User: Which surface of the phage head-tail connector protein from Eubacteriales does this antibody Fv cover?

Target sequence: MTYDELVNAAKLRARKVSNDVLDEDVKTHVDFALADLKRIGVNEEKFLKVPSDPLIVGAVLAYVKAYYCMDTYHEKWLECYNTTLTKIKGGKYK

Starting Fv: VH: EVQLQESGAELVRPGTSVKMSCKAAGYFSTRDYLGWVKQRPGHGLEWIGDILPPSGKTNYNEKFKGKATLTADTSSSTAYMQLSSLTSEDSALYYCARTPFNYYNALAYWGQGTLVTVSA VL: DIVMTQSPASLSASVGETVTITCRASENIDNKLTWYQQKQGKSPQLLVYNANNLAEGVPSRFSGSGSGTQFSLKINSLQPEDFGSYYCQHSLGGSLTFGTGTKLEIK

Predicted structure:
């Protein structure tokens, strides 16, 4: 999954009225999740050259969902995100 | 090319606080952490923590929690570190350094350092 | 925290020699190891990232190797400008701690 494909998947998960401002905000949140993935050791080339692992994609989409869902689900999606990062860190994503 | 410009040397008294700055030449990246590193004379390098300036997210070395506070102002492309409750142990050279996304978490671009001297 | 230990703490060598500096991590960090050079009075400079990739502009006489818990920086045909201190740093999450440092003195 390329970076652009990942951003498009994130936009679908946000399920908001689409406009250029909201689309850039979704892309920014994808970037924040990618910064965390880089920090825990994920090889950047996994997003550019080889289709992404479902755990990596799942982490990014959970993070985006945390910021585009109802307030009552925000902490649940962040917990999902953080749990998924822990699984990724324990895996073979160098 | 100068990527990061740090604020000038500080001479401060014990028990006070000091706030230093690190100005980036361009906009802060949404994907690049900005790190802070301490170097005491005759000692090695100590990682203090980092910040993702557009998000405000921070990570700290446990040794520096309560000592250092990292913030950023994206409109001015400036990151800040405040050191509180200063002691002679805080006398050091403090660097900011940027991690370009393609270099992973490696500190590729360093500021010139801010010298802090804590003197009674 | 992952503890990074370098050896030797100091090293003297002559121009033209080949030297090796080692870095040990207290736990497996895969290939997430960075090397820096710091010349006296200067900011650190990135040499190697992800264990064996040279940063842009770094001379090919530098090479990094290793994975897991044991890593090395090798300098072939030592030059006078290679004098200074060398630091490793892990880049695997959490606190990104530095190694203890190695001072390289040229005879």
């Amino acid at each position: 999954m390329t970076y652009d494909e990942l951003v498009n998947a994130a936009k679908l998960r946000a399920r908001k009225v689409s406009n250029d401002v909201l689309d850039e905000d979704v892309k920014t949140h994808v970037d924040f999740a990618l910064a965390d993935l880089k920090r825990i050791g994920v090889n950047e080339e996994k997003f550019l050259k080889v289709p992404s692992d479902p755990l990596i994609v799942g982490a990014v989409l959970a993070y985006v969902k945390a910021y585009y869902c109802m307030d009552t689900y925000h902490e649940k999606w962040l917990e999902c995100y953080n749990t998924t990062l822990t699984k990724i860190k324990g895996g073979k994503y160098k | 090319e100068v990527q990061l410009q740090e604020s000038g040397a500080e001479l401060v008294r014990p028990g006070t606080s000091v706030k230093m700055s690190c100005k980036a030449a361009g906009y802060f990246s949404t994907r690049d952490y900005l790190g802070w590193v301490k170097q005491r004379p005759g000692h090695g390098l100590e990682w203090i923590g980092d910040i993702l300036p557009p998000s405000g997210k921070t990570n700290y070395n446990e040794k520096f929690k309560g000592k250092a506070t990292l913030t950023a102002d994206t409109s001015s492309s400036t990151a800040y570190m405040q050191l509180s409750s200063l002691t002679s142990e805080d006398s050091a050279l403090y660097y900011c350094a940027r991690t370009p996304f393609n270099y992973y978490n490696a500190l590729a671009y360093w500021g010139q350092g801010t010298l802090v001297t804590v003197s009674a | 925290d992952i503890v990074m230990t370098q050896s030797p703490a100091s090293l003297s060598a002559s121009v033209g020699e080949t030297v090796t500096i080692t870095c040990r991590a207290s736990e497996n960090i895969d290939n997430k190891l960075t090397w820096y050079q710091q010349k006296q009075g200067k900011s650190p400079q990135l040499l190697v990232y992800n264990a064996n990739n040279l940063a842009e502009g770094v001379p090919s006489r530098f090479s990094g190797s290793g994975s897991g818990t044991q890593f090395s920086l090798k300098i072939n045909s030592l030059q006078p400008e290679d004098f200074g201190s060398y630091y490793c740093q892990h880049s695997l999450g959490g606190s990104l701690t530095f190694g203890t440092g190695t001072k390289l003195e040229i005879k």

Reply: It covers a mostly helical patch, centred on the target's stretch from D31 to G41. This offers acidic D31 and D36, nonpolar F32, L34 and A35, and basic K38 and R39. All three VH loops meet it, while VL sits near the R39 end. The structures are computed, and every effect on binding is judged from a model's assessment of the interface, with nothing measured. Binder residues carry a VH or VL label and are numbered sequentially along each chain, not by an antibody scheme.

User: What happens with VH Y33K, VH L52V and VL G94K together?

Reply: This variant is predicted to bind worse than the starting design. Originally, VH Y33 rests against target A35 and R39 and hydrogen bonds to D36, VH L52 touches target F32, and the VL G94 backbone bonds to target R39. The variant cannot be placed reliably. Two new lysines near an arginine may be unfavorable, but the changes are not separated.

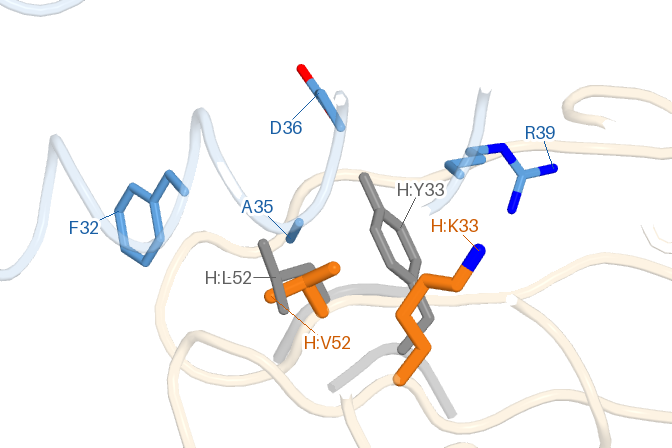
VH Y33K and VH L52V overlaid on the earlier pose, with old side chains gray, new ones orange, and target F32, A35, D36 and R39 blue. These views use one predicted model apiece and draw its polar contacts as dashes; only those that persist from model to model count as bonds in the text.

User: What about VH P54G alone?

Reply: It comes out behind the starting design in the prediction. VH P54, in CDR-H2, lies against target F32. The variant's position is uncertain, but glycine plausibly removes a nonpolar surface from that aromatic ring and loosens the loop.

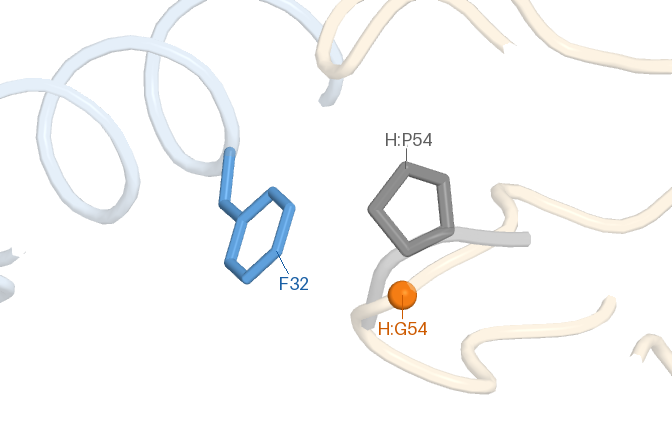
VH P54G beside target F32.

User: And VH T30E?

Reply: That change is expected to reduce affinity. VH T30, in CDR-H1, hydrogen bonds to target D31 and nestles against both D31 and F32. No dependable arrangement emerges for the glutamate. A longer, negative side chain probably fits poorly beside an aspartate.

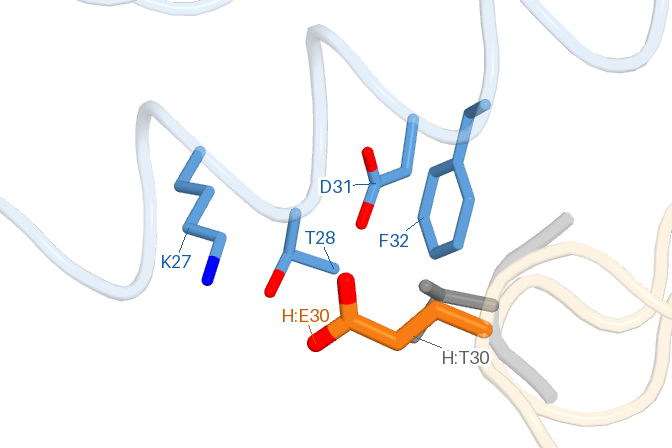
VH T30E superimposed on the earlier pose, with target K27, T28, D31 and F32.

User: How do VH N59D, N102H and N105Q fare?

Reply: Together they are predicted to bind more weakly than the starting design. VH N59 and N105 both contact target R39, with VH N105 also hydrogen bonding to its backbone, while VH N102 only grazes target E44. The new contacts are unresolved. Glutamine's extra length might spoil that backbone bond, though either other change could contribute.

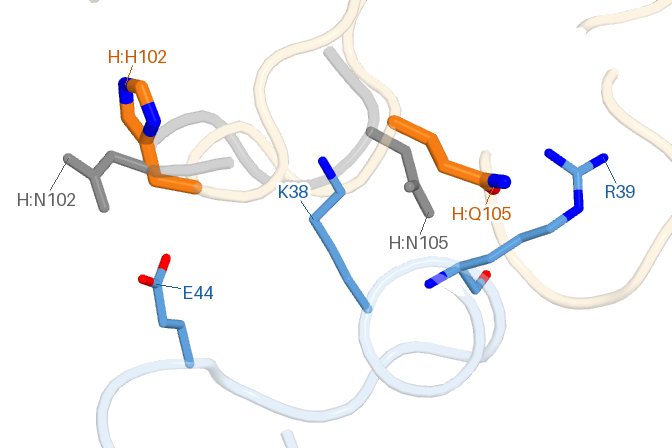
VH N105Q and VH N102H on the earlier pose, near target K38, R39 and E44.

User: What do VH Y33S, VL L92F and VL G93P do?

Reply: The prediction puts this variant behind, so the starting design remains the current lead. Serine lacks the ring and reach that VH Y33 uses at target A35, D36 and R39. VL L92 skims target R39 through G41, and VL G93 makes a backbone-to-backbone hydrogen bond with R39. Proline could distort that part of CDR-L3, but without a trustworthy complex this is conjecture.

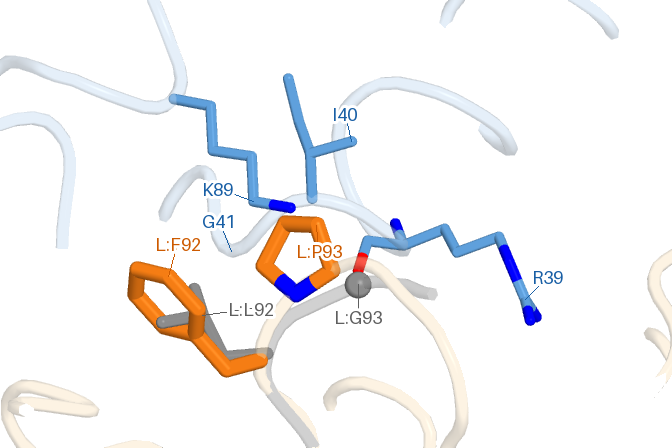
VL G93P and VL L92F laid over the earlier pose, with target R39, I40, G41 and K89.

User: How does VH R31Q compare?

Reply: Predicted binding is about the same, and the change is not kept. Like arginine, glutamine lies against target D31, and its backbone adds a hydrogen bond to target K38. VH F101 also gains contact with target L48. However, VH Y33 and N105 lose their bonds to target D36 and R39, and VH L52 leaves target F32, so gains and losses may cancel.

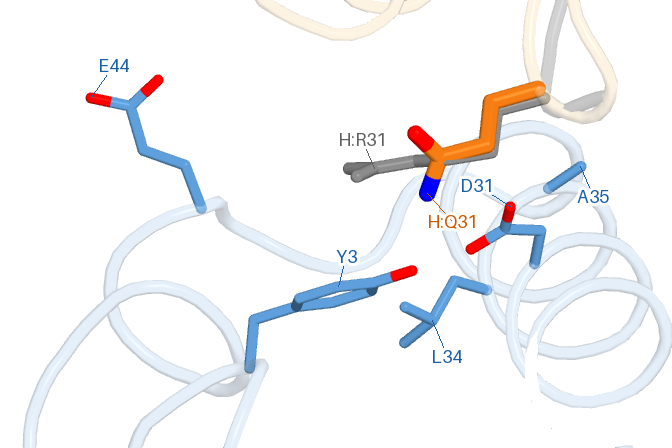
VH R31Q among target Y3, D31, L34, A35 and E44.

User: What about VH D32K, N102Y and Y104M?

Reply: This combination is predicted to bind worse. In the current lead, VH D32 has no consistent target contact and VH N102 hardly reaches target E44, but VH Y104 leans on target K38 and bonds to it through its own backbone. The model cannot settle on a placement for the variant. Added positive charge near target K38 is one possible cause.

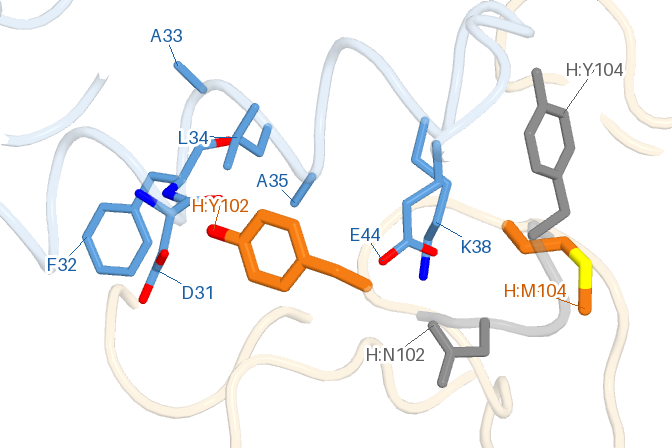
VH Y104M and VH N102Y overlaid on the earlier pose, with target D31 through A35, K38 and E44.

User: And VH K57R?

Reply: It is predicted to bind more tightly and becomes the current lead. The CDR-H2 lysine simply touches target D36. Arginine keeps that contact, forms a salt bridge with D36 and hydrogen bonds to target N82. Its broad guanidinium group probably reaches these partners more readily than a single amine does. Elsewhere, the backbone-to-backbone bond with target R39 passes from VL G93 to VL G94, and VL G93 pairs with target I40.

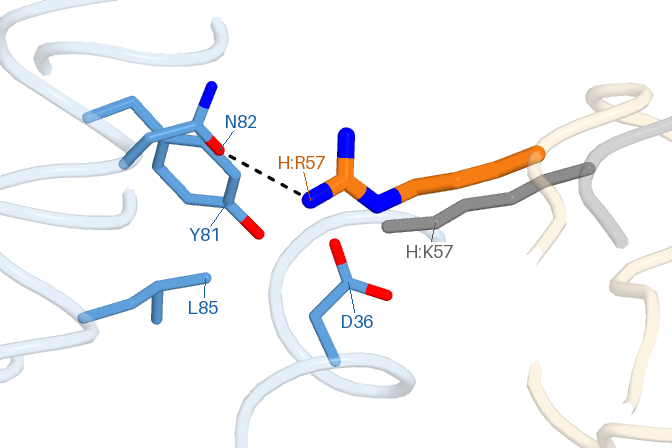
VH K57R with target D36, Y81, N82 and L85.

User: What follows from VH S55N, R57K and T99L?

Reply: They are expected to reduce affinity, so the current lead keeps VH R57. VH N55 still touches target F32, and VH K57 holds a salt bridge to target D36 but lacks the bond to N82. VH L99 gives up threonine's backbone bond to target K38 and only brushes R39, while VH R31 and D32 also lose their links to K38. These polar losses may explain the result, though no single change can be blamed.

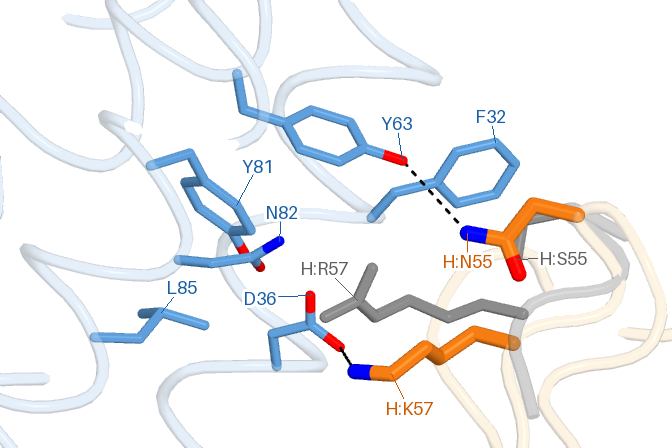
VH R57K and VH S55N near target F32, D36, Y63, Y81, N82 and L85.

User: What does VH P100G do?

Reply: The variant is predicted to bind far more weakly. VH P100 makes only a glancing contact with target K38, so contacts do not explain so large a drop, and the glycine version has no reliable placement. Proline may hold CDR-H3 in a shape that positions its neighbors.

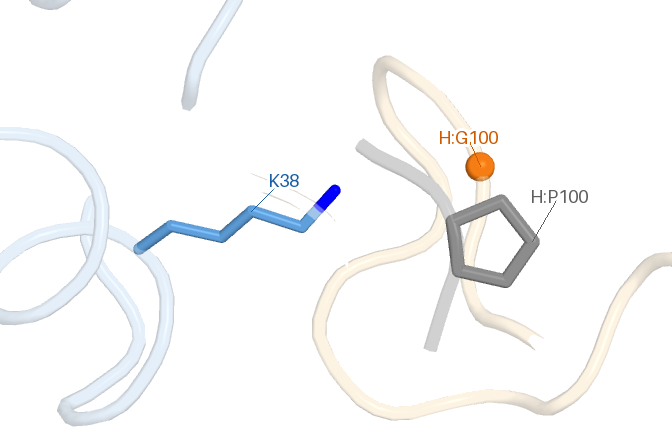
VH P100G beside target K38.

User: How about VH Y33D, P54L and F101Q?

Reply: This set comes out far behind in the prediction. It alters the VH Y33 contacts with target A35, D36 and R39, the VH P54 contact with F32, and the VH F101 contacts with K38 and E44. What replaces them is unclear. Removing two aromatic rings and putting an acid near target D36 could both be costly.

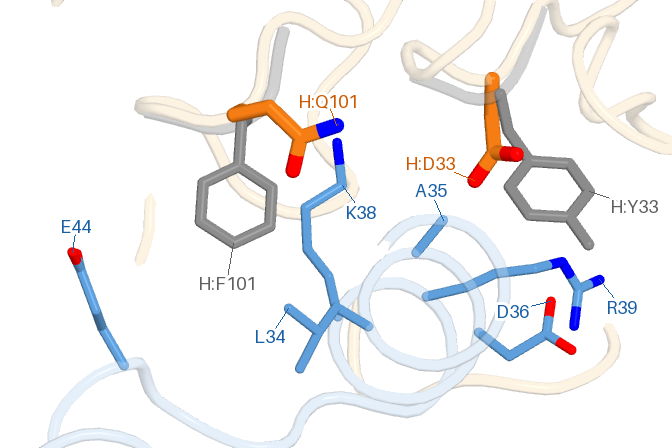
VH Y33D and VH F101Q on the earlier pose, with target L34, A35, D36, K38, R39 and E44.

User: And VH Y33N, VH L52M and VL G93P?

Reply: They are expected to reduce affinity sharply. The VH Y33 ring is removed, VH L52 no longer offers its branched shape to target F32 and A35, and proline replaces VL G93, whose backbone bonds to target I40. No convincing complex results. Every variant so far lacking VH Y33 falls behind, which suggests it matters, although each carries other changes.

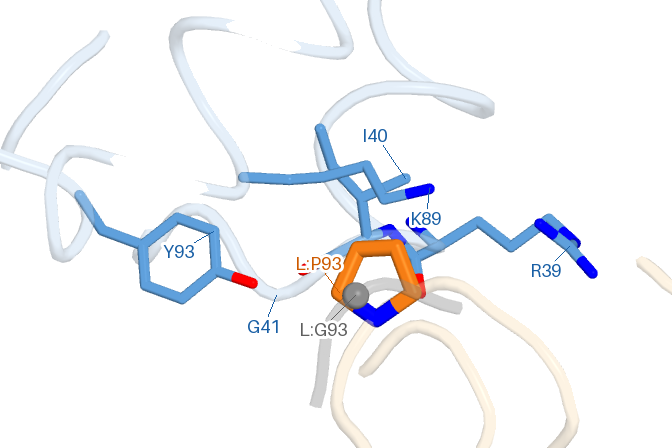
VL G93P superimposed on the earlier pose, with target R39, I40, G41, K89 and Y93.

User: What happens with VH R31L, S55I and R57I?

Reply: This variant is predicted to bind much worse. In the current lead, VH R31 lies against target D31 and L34, VH S55 against F32, and VH R57 bonds to D36 and N82. The new geometry is undetermined, but swapping two arginines for hydrocarbon side chains probably sacrifices the charge match with the target's aspartates.

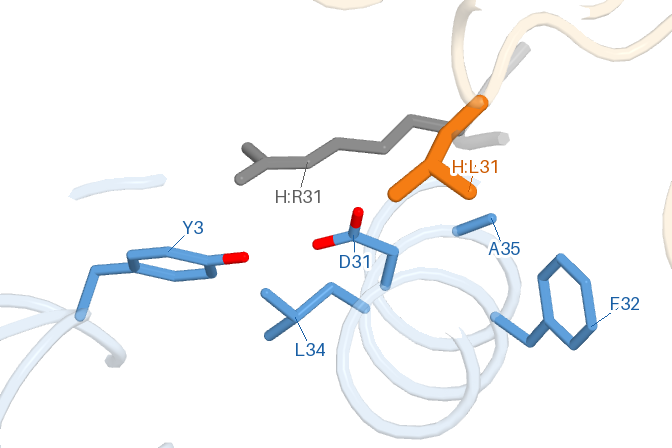
VH R31L laid over the earlier pose, with target Y3, D31, F32, L34 and A35.

User: What about VH N105F?

Reply: It lands far behind the current lead in the prediction. VH N105 hydrogen bonds to the backbone of target K38 and R39 and sits snugly against R39. Phenylalanine's side chain cannot make those bonds and may be too bulky, though the model offers no firm picture of it bound.

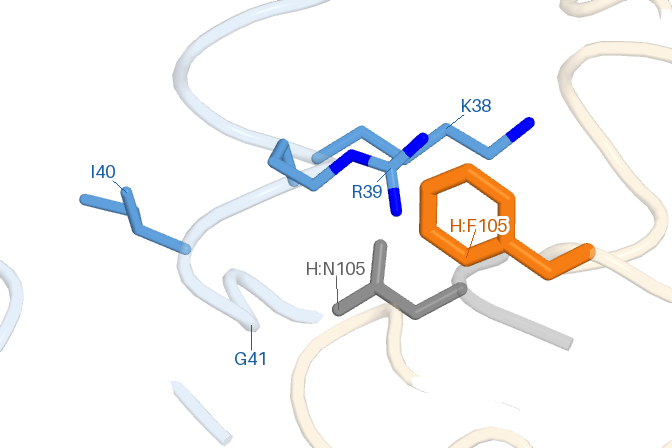
VH N105F with target K38, R39, I40 and G41.

User: How do VH T99L, VH Y104S and VL G94V fare?

Reply: The variant is predicted to bind far better, and all three changes enter the current lead. VH L99 trades a backbone bond to target K38 for packing against R39. VL V94 keeps a backbone bond to target R39 and adds contact with I40. VH S104, like the tyrosine before it, scarcely meets the target. Nearby, the VH P100 backbone bonds to target K38 as VH R31 and D32 release it, and VH F101 spreads onto target L34 and A35.

Better nonpolar packing is a plausible explanation, but the credit belongs to the set. VH T99L also appears in an earlier variant that falls behind.

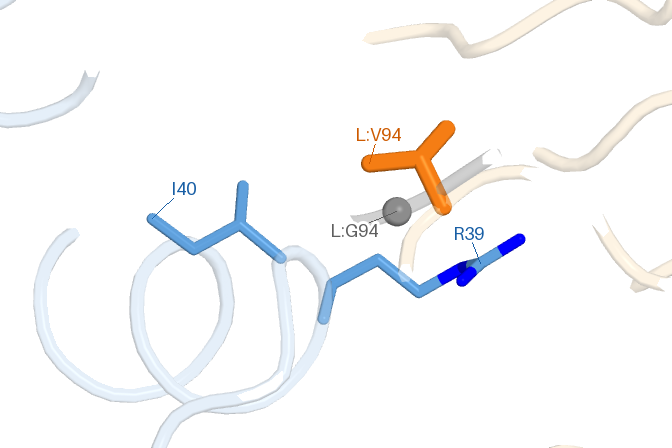
VL G94V beside target R39 and I40.

User: And VH R31N?

Reply: It is predicted to bind much more weakly and is not kept. In the current lead, VH R31 lies against target D31 and forms a salt bridge with it, whereas asparagine merely grazes target A35. VH T30, L52 and F101 also lose some packing. Since glutamine is tolerated in the starting design, reach may matter as well as charge, or the salt bridge may count only in this later arrangement.

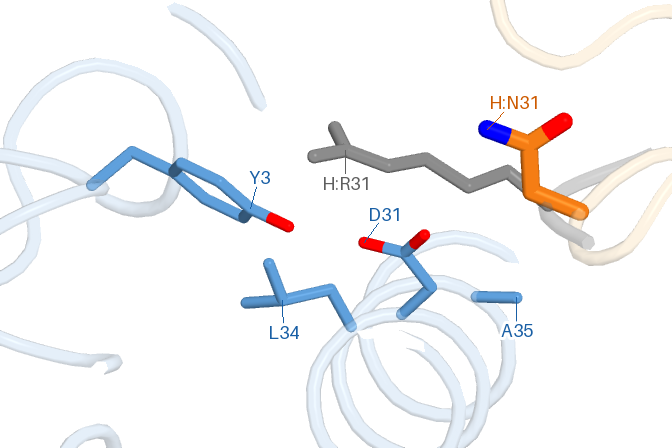
VH R31N among target Y3, D31, L34 and A35.

User: Which design is best overall?

Reply: The one carrying VH K57R, VH T99L, VH Y104S and VL G94V. It is predicted to bind far better than the start, with moderate confidence in the modelled interface.

Its sequence: VH: EVQLQESGAELVRPGTSVKMSCKAAGYFSTRDYLGWVKQRPGHGLEWIGDILPPSGRTNYNEKFKGKATLTADTSSSTAYMQLSSLTSEDSALYYCARLPFNYSNALAYWGQGTLVTVSA VL: DIVMTQSPASLSASVGETVTITCRASENIDNKLTWYQQKQGKSPQLLVYNANNLAEGVPSRFSGSGSGTQFSLKINSLQPEDFGSYYCQHSLGVSLTFGTGTKLEIK

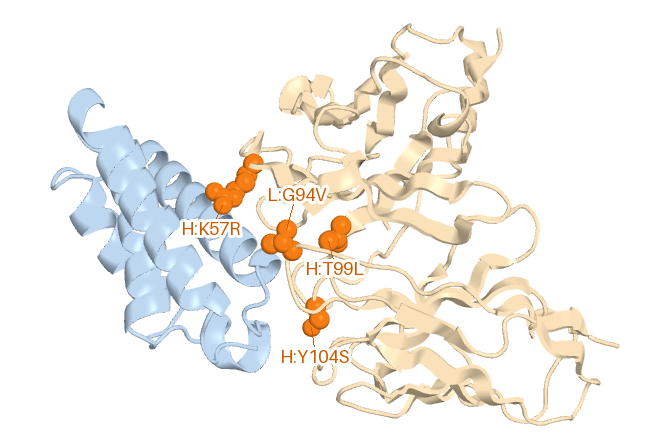
The whole final complex, with the target pale blue, the binder pale orange and side chains that differ from the start as orange spheres.

User: What does this target want from a binder?

Reply: The predictions favor enclosing target R39, with an acid at VH D50, packing from VH Y33, VH L99 and VL L96, and backbone hydrogen bonds from VL G93 and V94. A small amide at VH N105 suits the target's backbone there. The target's aspartates are best matched by arginines, VH R31 for D31 and VH R57 for D36, supported by the hydroxyls of VH T30 and Y33.

They also favor covering the nonpolar surface: VH L52 and P54 on target F32, aromatic VH F101 across target L34, A35 and L48, and VL V94 on target I40, though that valine is assessed only in combination.

Single changes argue against an acid at VH 30, asparagine at VH 31, a bulky ring at VH 105, and glycine in place of VH P54 or P100. Combined changes suggest, less firmly, that a binder should avoid losing the VH Y33 ring or placing proline at VL 93.